# Shaping a minibinder for a Halobacteriovorax LysM domain-containing protein

The binder covers a surface of strands, loops and a short helical stretch, where hydrophobic side chains lie among charged ones. This surface belongs to the target, a LysM domain-containing protein from Halobacteriovorax, whose sequence here may represent a single domain. The binder is a helical protein of 70 residues.

Target sequence: MRNRQESTKLNILKLLIVICITLPSFGDEIKSFLDVAKKHVGEYEVIKSNSRFCDSGTLAFLNSSKPKDGLRIGQTIFFGPFSKEKQIEKTSDGCKSTSRYKFENNKVTQFSEIIECPKKFKKLEAKSTQVLSFSDEQVSYHSVESKIKCIFKRKKGGN

Starting binder: MSEILKKAMKAAEEAESIKEILKLVKQLGSNEEFQEFISHLEKYYQKIDSEALKMHIQRLISKAELEFGQ

Predicted complex (target, then binder):
Amino acid sequence: MRNRQESTKLNILKLLIVICITLPSFGDEIKSFLDVAKKHVGEYEVIKSNSRFCDSGTLAFLNSSKPKDGLRIGQTIFFGPFSKEKQIEKTSDGCKSTSRYKFENNKVTQFSEIIECPKKFKKLEAKSTQVLSFSDEQVSYHSVESKIKCIFKRKKGGN
Amino acid sequence: MSEILKKAMKAAEEAESIKEILKLVKQLGSNEEFQEFISHLEKYYQKIDSEALKMHIQRLISKAELEFGQ
């Protein structure tokens, strides 16, 4: 009788399938980050800055129905779309680049790198790193290669 | 508009090395021309769809202001 061993193989496979299905919920570091980000949506003042790129403005999702589409602060600082996997993006100016994200509690780091661009772009620097961090009523932004550091504080009366 | 300002703006849009662009910015004849250069790049930044090009322009503006801003 071979059904007992085949039944045991099937039960092990079912267990492995259940484990794989439930393991994606452990990868909810994006959800955990987005839950924190949702609490920080609102109006902000720059309280410390070494760059005009950090201007007072709104922290908001690019699409409130799809928080994974990304976040912005004001009109100049953008993150997303969020994914655990490296993404390849091709833009209207003909550049092709990769992006990937690292999520740590109240913090997201974006790593991006140019794969190729049209020849008219002569000396683009290949790599860039942006960091966005949340704490209490503050947001910190760091563009590593640009040496931009900014701290934003939530305006009172906004909830 | 001066010829150096036009060259600096074009070099930025062609993504010349930041070092070479800053050499042109150093030759601008006035703070007014410097502010015009920065304003042009800020407007250009808003139109760019490439993250890599956006970061290049952000980096250029930041370094130009650190070195020549007043």

All structures and binding outcomes here are computed predictions, and none is measured. Each variant is made from, and compared with, the best design so far, called the reference. Target residues are always marked as such, and all others belong to the binder.

## 1. Glu16 to Trp, Glu42 to Gly

Glu16, in a loop, forms a salt bridge with target Lys122, and Glu42, in helix 3, forms one with target Arg52. What happens when both acids are replaced?

Result: The variant scores below the starting reference and has no reliable placement on the target. Losing two charge pairs is a plausible cause, and glycine may also loosen the helix.

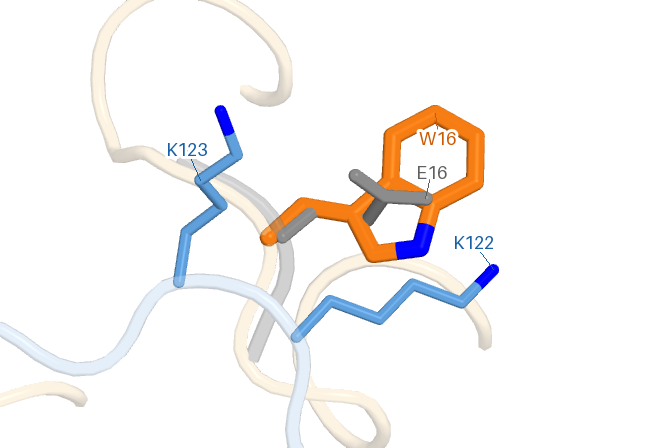
Glu16 to Trp, overlaid on the reference pose, with the old side chain gray, the new one orange and target Lys122 and Lys123 blue. Each close-up shows one of several predicted models, with close polar atoms joined by dashes; only those that persist from model to model count as bonds in the text.

## 2. Leu53 to Phe

Leu53, in helix 4, rests against target Phe121. How does an aromatic ring fare here?

Result: Predicted affinity is much higher, and this variant becomes the reference. The binder shifts, bringing its Phe53 against target Leu124 and its Met55 against target Ile114. Glu16 pairs with target Lys123, while Glu14 leaves target Lys122 and Ala15 leaves target Phe121. The larger nonpolar side chain probably seats the binder better on this hydrophobic patch.

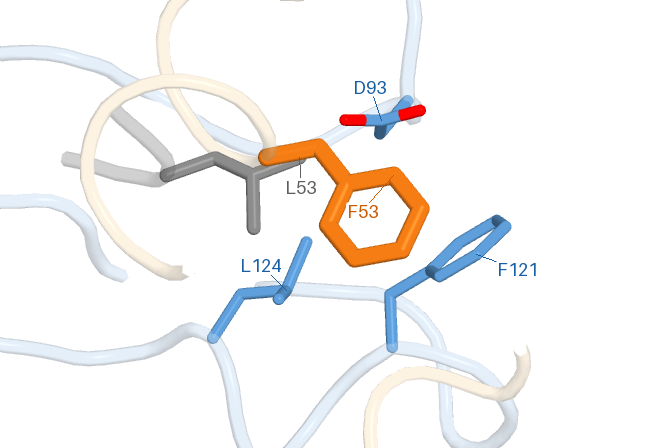
Leu53 to Phe, with target Asp93, Phe121 and Leu124.

## 3. Phe53 to His, Arg59 to Thr

In helix 4, Phe53 touches target Leu124, while Arg59 hydrogen-bonds to target Ser146 and the backbone of target Lys127. What do a polar ring and a shorter side chain do?

Result: The modelled interaction gets much weaker. His53 meets target Phe121 instead, and Thr59 keeps the bond to target Ser146 but not the backbone bond. Met55 also loses target Ile114. Reduced hydrophobicity, reduced reach or both could be responsible.

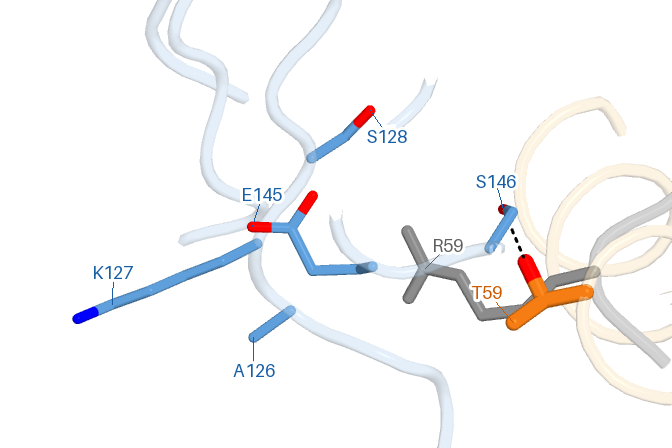
Arg59 to Thr, with target Lys127, Glu145 and Ser146.

## 4. Ile38 to Tyr

Ile38, in helix 3, only grazes target Arg52. What follows from a bulkier side chain?

Result: This mutation is predicted to diminish binding sharply. Tyr38 does lie against target Arg52, and some contacts form elsewhere, but Arg59 loses its bond to target Lys127 and its packing against target Ser146. The ring may nudge the rest of the interface out of position.

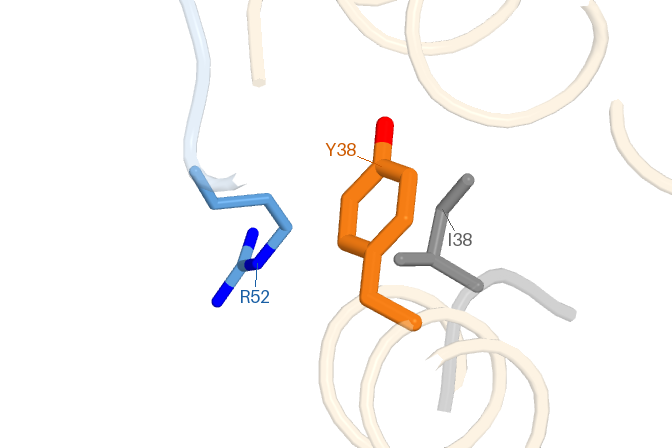
Ile38 to Tyr beside target Arg52.

## 5. Ser50 to Lys, Arg59 to Lys, Glu65 to Gln

Loop residue Ser50 hydrogen-bonds to target Asp93, and Arg59 to target Lys127 and Ser146. Glu65, in helix 4, forms a salt bridge with target Arg52. How do other polar residues compare?

Result: The variant scores far below the reference, and its position on the target is uncertain. Several polar contacts are altered together, so this variant alone cannot assign the blame.

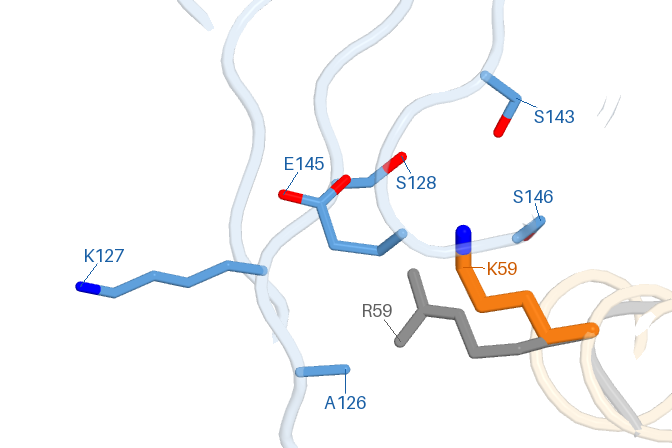
Arg59 to Lys, overlaid on the reference pose, with target Lys127, Glu145 and Ser146.

## 6. Glu65 to Gln

Glu65 both lies against target Arg52 and pairs with its charge. What happens with a neutral side chain of similar shape?

Result: Predicted affinity is much lower, and no dependable binding arrangement emerges. The negative charge therefore appears important, and its loss could be enough to explain variant 5.

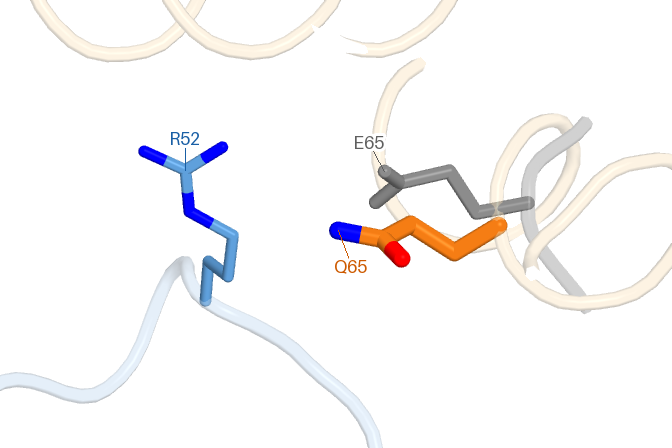
Glu65 to Gln beside target Arg52.

## 7. Ala15 to Ser, His56 to Phe

Ala15, in a loop, and His56, in helix 4, both touch target Leu124. What if the first becomes more polar and the second more hydrophobic?

Result: The pair is predicted to be very harmful, leaving the binder without a well-defined placement. A hydroxyl may suit the nonpolar patch poorly, or phenylalanine may not fit where histidine does.

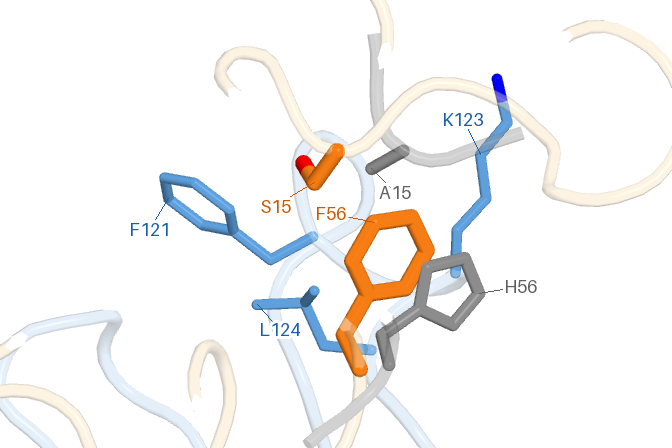
Ala15 to Ser and His56 to Phe, with target Phe121, Lys123 and Leu124.

## 8. Ile18 to Val, Lys63 to Leu

Ile18, in helix 2, makes no consistent target contact, and Lys63, in helix 4, just brushes target Glu145. What comes of trimming one and making the other nonpolar?

Result: The mutations are predicted to boost binding, and both enter the reference. Leu63 settles against target Ser146 and Lys147, and Ser62 gains a hydrogen bond to the backbone of target Ser146. Val18 still has no regular partner on the target. Leucine seems the likelier contributor, adding packing and removing a positive charge near a target lysine, but the two effects are not separated.

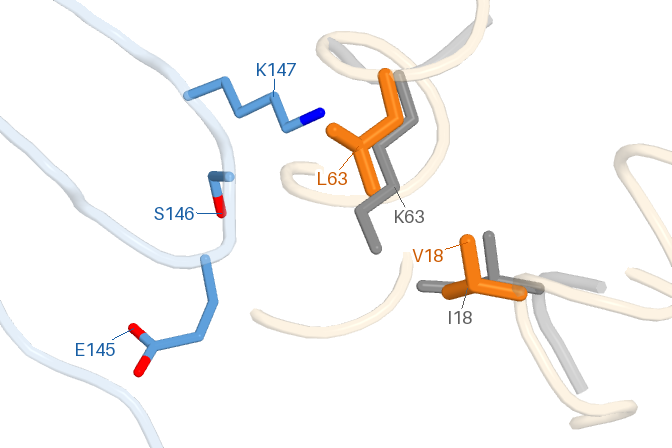
Lys63 to Leu and Ile18 to Val, with target Glu145, Ser146 and Lys147.

## 9. Ile38 to Lys, Glu51 to Phe, Glu65 to Arg

Ile38 skims target Arg52 and Glu65 pairs with it, while Glu51, in helix 4, has no lasting target contact. How does a more positive binder behave?

Result: It scores far below the reference and cannot be placed with confidence. Two positive side chains near target Arg52 probably repel it, although Phe51 may contribute too.

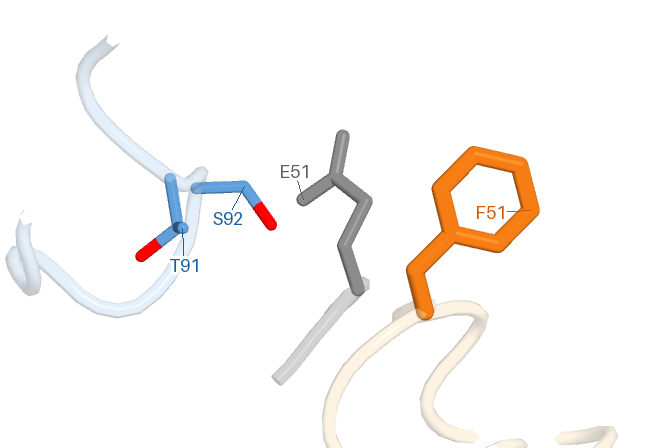
Glu51 to Phe, overlaid on the reference pose, with target Thr91 and Ser92.

## 10. Ser17 to Arg

Loop residue Ser17 lightly touches target Lys123. What does a long, basic side chain do here?

Result: The modelled interaction becomes far weaker. Arg17 finds no stable target contact, Ile61 loses target Arg52, and Ala52 gains target Leu124. Repulsion from nearby target lysines is possible, but the contacts do not clearly explain so large a drop.

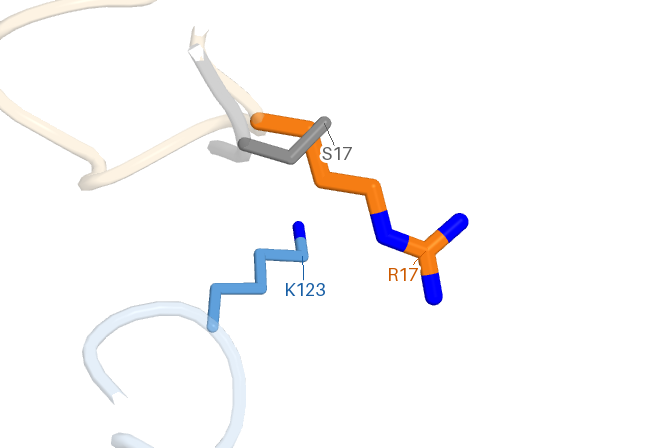
Ser17 to Arg, with target Lys123.

## 11. Ala15 to Tyr, Glu16 to Asp, Leu66 to Ile

Ala15 touches target Leu124, Glu16 forms a salt bridge with target Lys123, and Leu66, in helix 4, lies against target Asn50 and Lys147. What does reshaping all three do?

Result: Predicted affinity is lower. Tyr15 adds contact with target Phe121, but Asp16 hardly reaches target Lys123 and Ile66 keeps only target Lys147. Binder Phe53 gains target Asp93 and Cys95, while Ser50 loses its hydrogen bond and Ile61 leaves target Arg52. The losses, including the salt bridge, may outweigh the added packing.

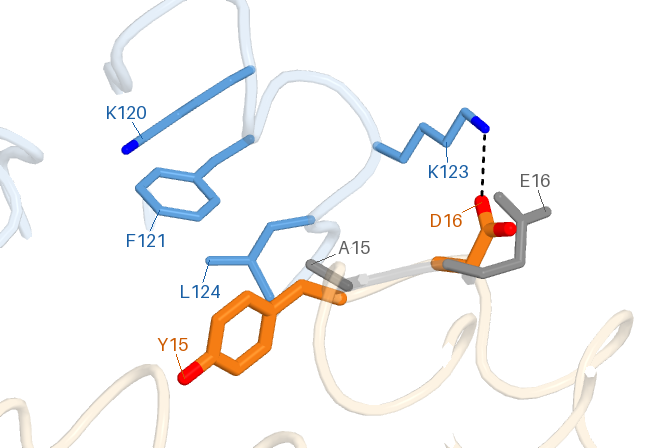
Ala15 to Tyr and Glu16 to Asp, with target Lys120, Phe121, Lys123 and Leu124.

## 12. Glu16 to Asp, Ser50 to Tyr

Glu16 pairs with target Lys123, and Ser50 hydrogen-bonds to target Asp93. What if the first loop residue shrinks and the second grows?

Result: The combination is predicted to diminish binding greatly, and the complex has no clear geometry. Aspartate may again fall short of its partner, and tyrosine may crowd the loop.

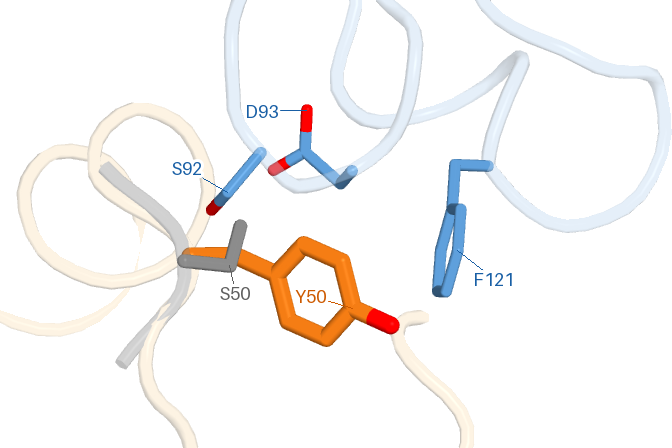
Ser50 to Tyr, overlaid on the reference pose, with target Ser92, Asp93 and Phe121.

## 13. Leu63 to Glu

Leu63 rests on target Ser146 and Lys147. How does an acid compare?

Result: The variant scores far below the reference. Glu63 forms no salt bridge with target Lys147 and only grazes target Glu145, as lysine does in the earlier design. Since neither charged residue reproduces the packing of leucine, this position probably favors a nonpolar side chain.

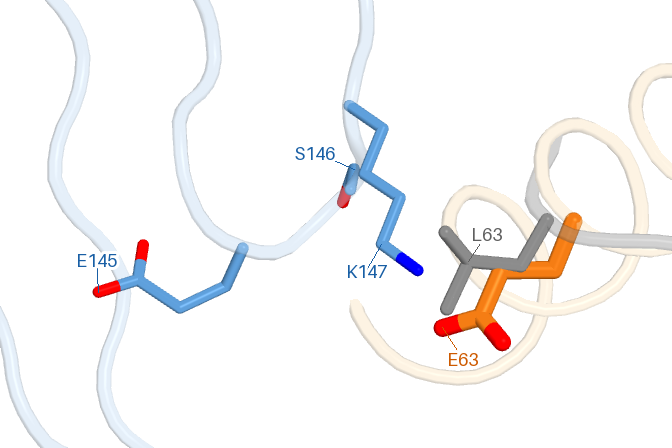
Leu63 to Glu, with target Glu145, Ser146 and Lys147.

## 14. Ala52 to Gln

Ala52, early in helix 4, sits against target Ile114. What is the effect of a longer, neutral side chain?

Result: The mutation is predicted to be harmless, scoring about level with the reference, and is not carried forward. Gln52 keeps target Ile114, reaches target Cys95 and hydrogen-bonds through its backbone to target Asp93. Binder Phe53 loses target Leu124, which may cancel those gains.

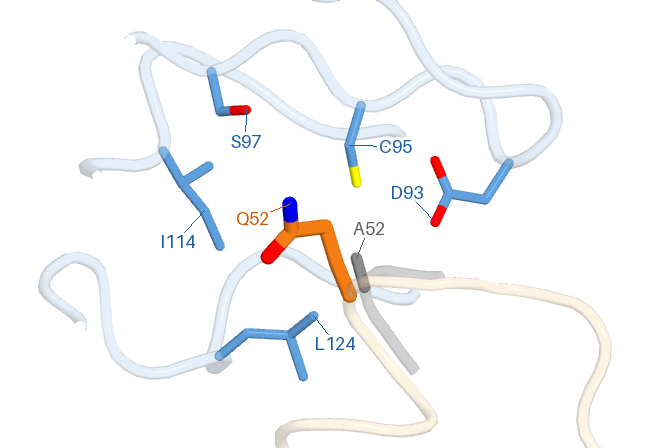
Ala52 to Gln, with target Asp93, Cys95, Ile114 and Leu124.

## 15. Asp49 to Lys, Ser50 to Gly, Arg59 to Lys

In the loop before helix 4, Asp49 has no regular target contact and Ser50 hydrogen-bonds to target Asp93. Arg59 now simply leans on target Ser146. How do these three mutations fare together?

Result: The modelled interaction gets stronger, and all three pass into the reference. Lys49 and Gly50 only brush the target, but the Glu51 backbone now bonds to target Asp93, despite bringing like charges close. Lys59 lies along target Glu145 and Ser146, and Ala15 regains target Phe121. A more flexible, less acidic loop may let the helix approach target Asp93, though no single mutation can be credited.

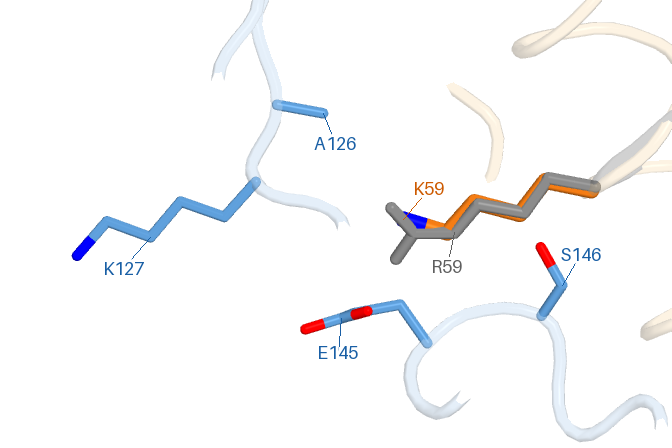
Arg59 to Lys, with target Ala126, Lys127, Glu145 and Ser146.

## 16. Ala52 to Asp, Phe53 to His

Ala52 now touches target Asp93, Ile114 and Leu124, and binder Phe53 touches target Phe121 and Leu124. Both bond to target Asp93 through their backbones. What if both turn polar?

Result: The pair is predicted to be harmful. The backbone bonds survive and Asp52 adds a hydrogen bond to target Thr91, but both residues lose target Leu124. Glu16 gives up its salt bridge as Glu14 gains one with target Lys122. Reduced hydrophobic contact and the closeness of Asp52 to target Asp93 are likely costs.

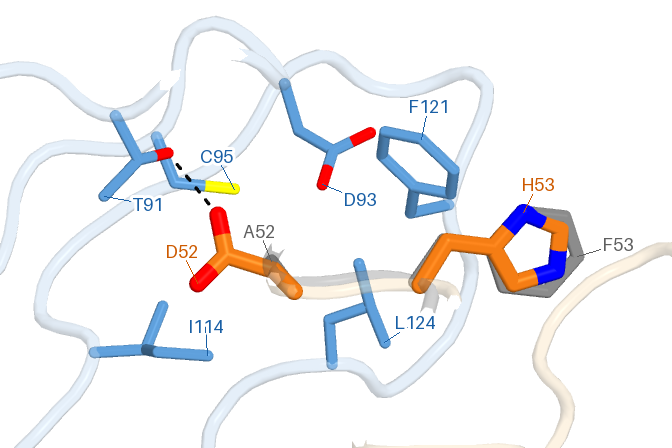
Ala52 to Asp and Phe53 to His, with target Thr91, Asp93, Ile114, Phe121 and Leu124.

## 17. Ala15 to Gly, Gly50 to Ser, Glu65 to Arg

Ala15 contacts target Phe121 and Leu124, Gly50 skims target Ser92 and Asp93, and Glu65 pairs with target Arg52. What follows from two small loop mutations and a charge reversal?

Result: Predicted affinity is far lower, with no trustworthy placement of the binder. Repulsion between Arg65 and target Arg52 would fit the other variants at this position, although the loop mutations may add to the loss.

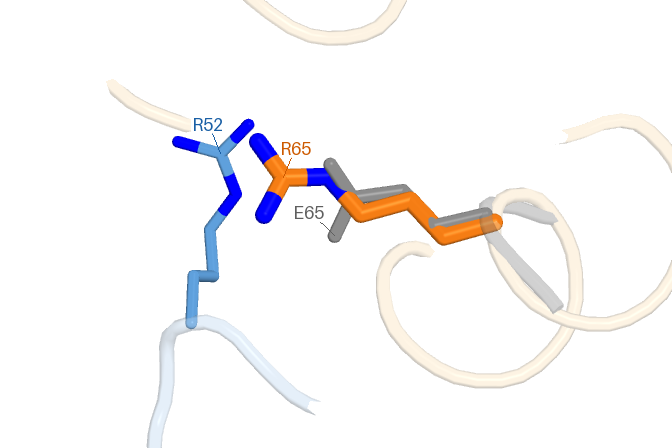
Glu65 to Arg, overlaid on the reference pose, with target Arg52.

## The resulting design

Variant 15 is the best overall, scoring far above the start with a confidently predicted interface. It carries Ile18 to Val, Asp49 to Lys, Ser50 to Gly, Leu53 to Phe, Arg59 to Lys and Lys63 to Leu.

Final binder: MSEILKKAMKAAEEAESVKEILKLVKQLGSNEEFQEFISHLEKYYQKIKGEAFKMHIQKLISLAELEFGQ

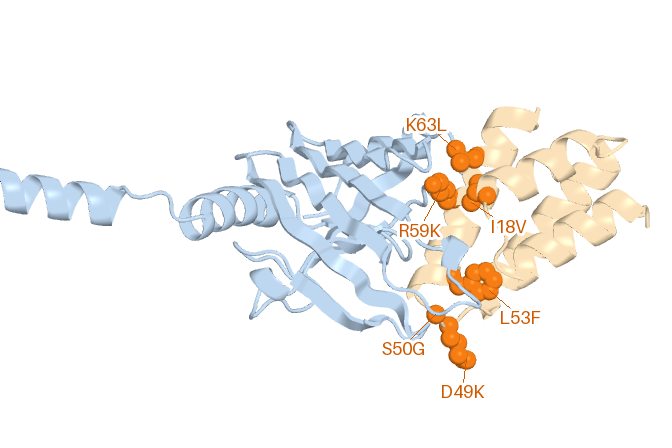
The whole final complex, with the target pale blue, the binder pale orange and side chains that differ from the start as orange spheres.

## What this target wants from a binder

The predictions favor an interface carried mainly by helix 4. Single mutations give the clearest evidence for three positions: a nonpolar aromatic ring at 53 against target Phe121 and Leu124, a hydrophobic side chain at 63 against target Ser146 and Lys147, and an acid at 65 facing target Arg52.

Combined mutations give more tentative support to alanine at 15, histidine at 56, and a glutamate at 16 that reaches target Lys123. They also favor Lys49, Gly50 and Lys59 as a set, with the backbone at the start of helix 4 bonding to target Asp93. Position 52 accepts neutral alanine or glutamine.

The predictions argue against removing the negative charge at 65, and against glutamate at 63, arginine at 17 and tyrosine at 38. Histidine at 53, aspartate at 52 and large residues at 50 appear only in combinations that score below their reference. An added contact is not enough to raise predicted affinity, so judge each mutation by what the whole interface keeps.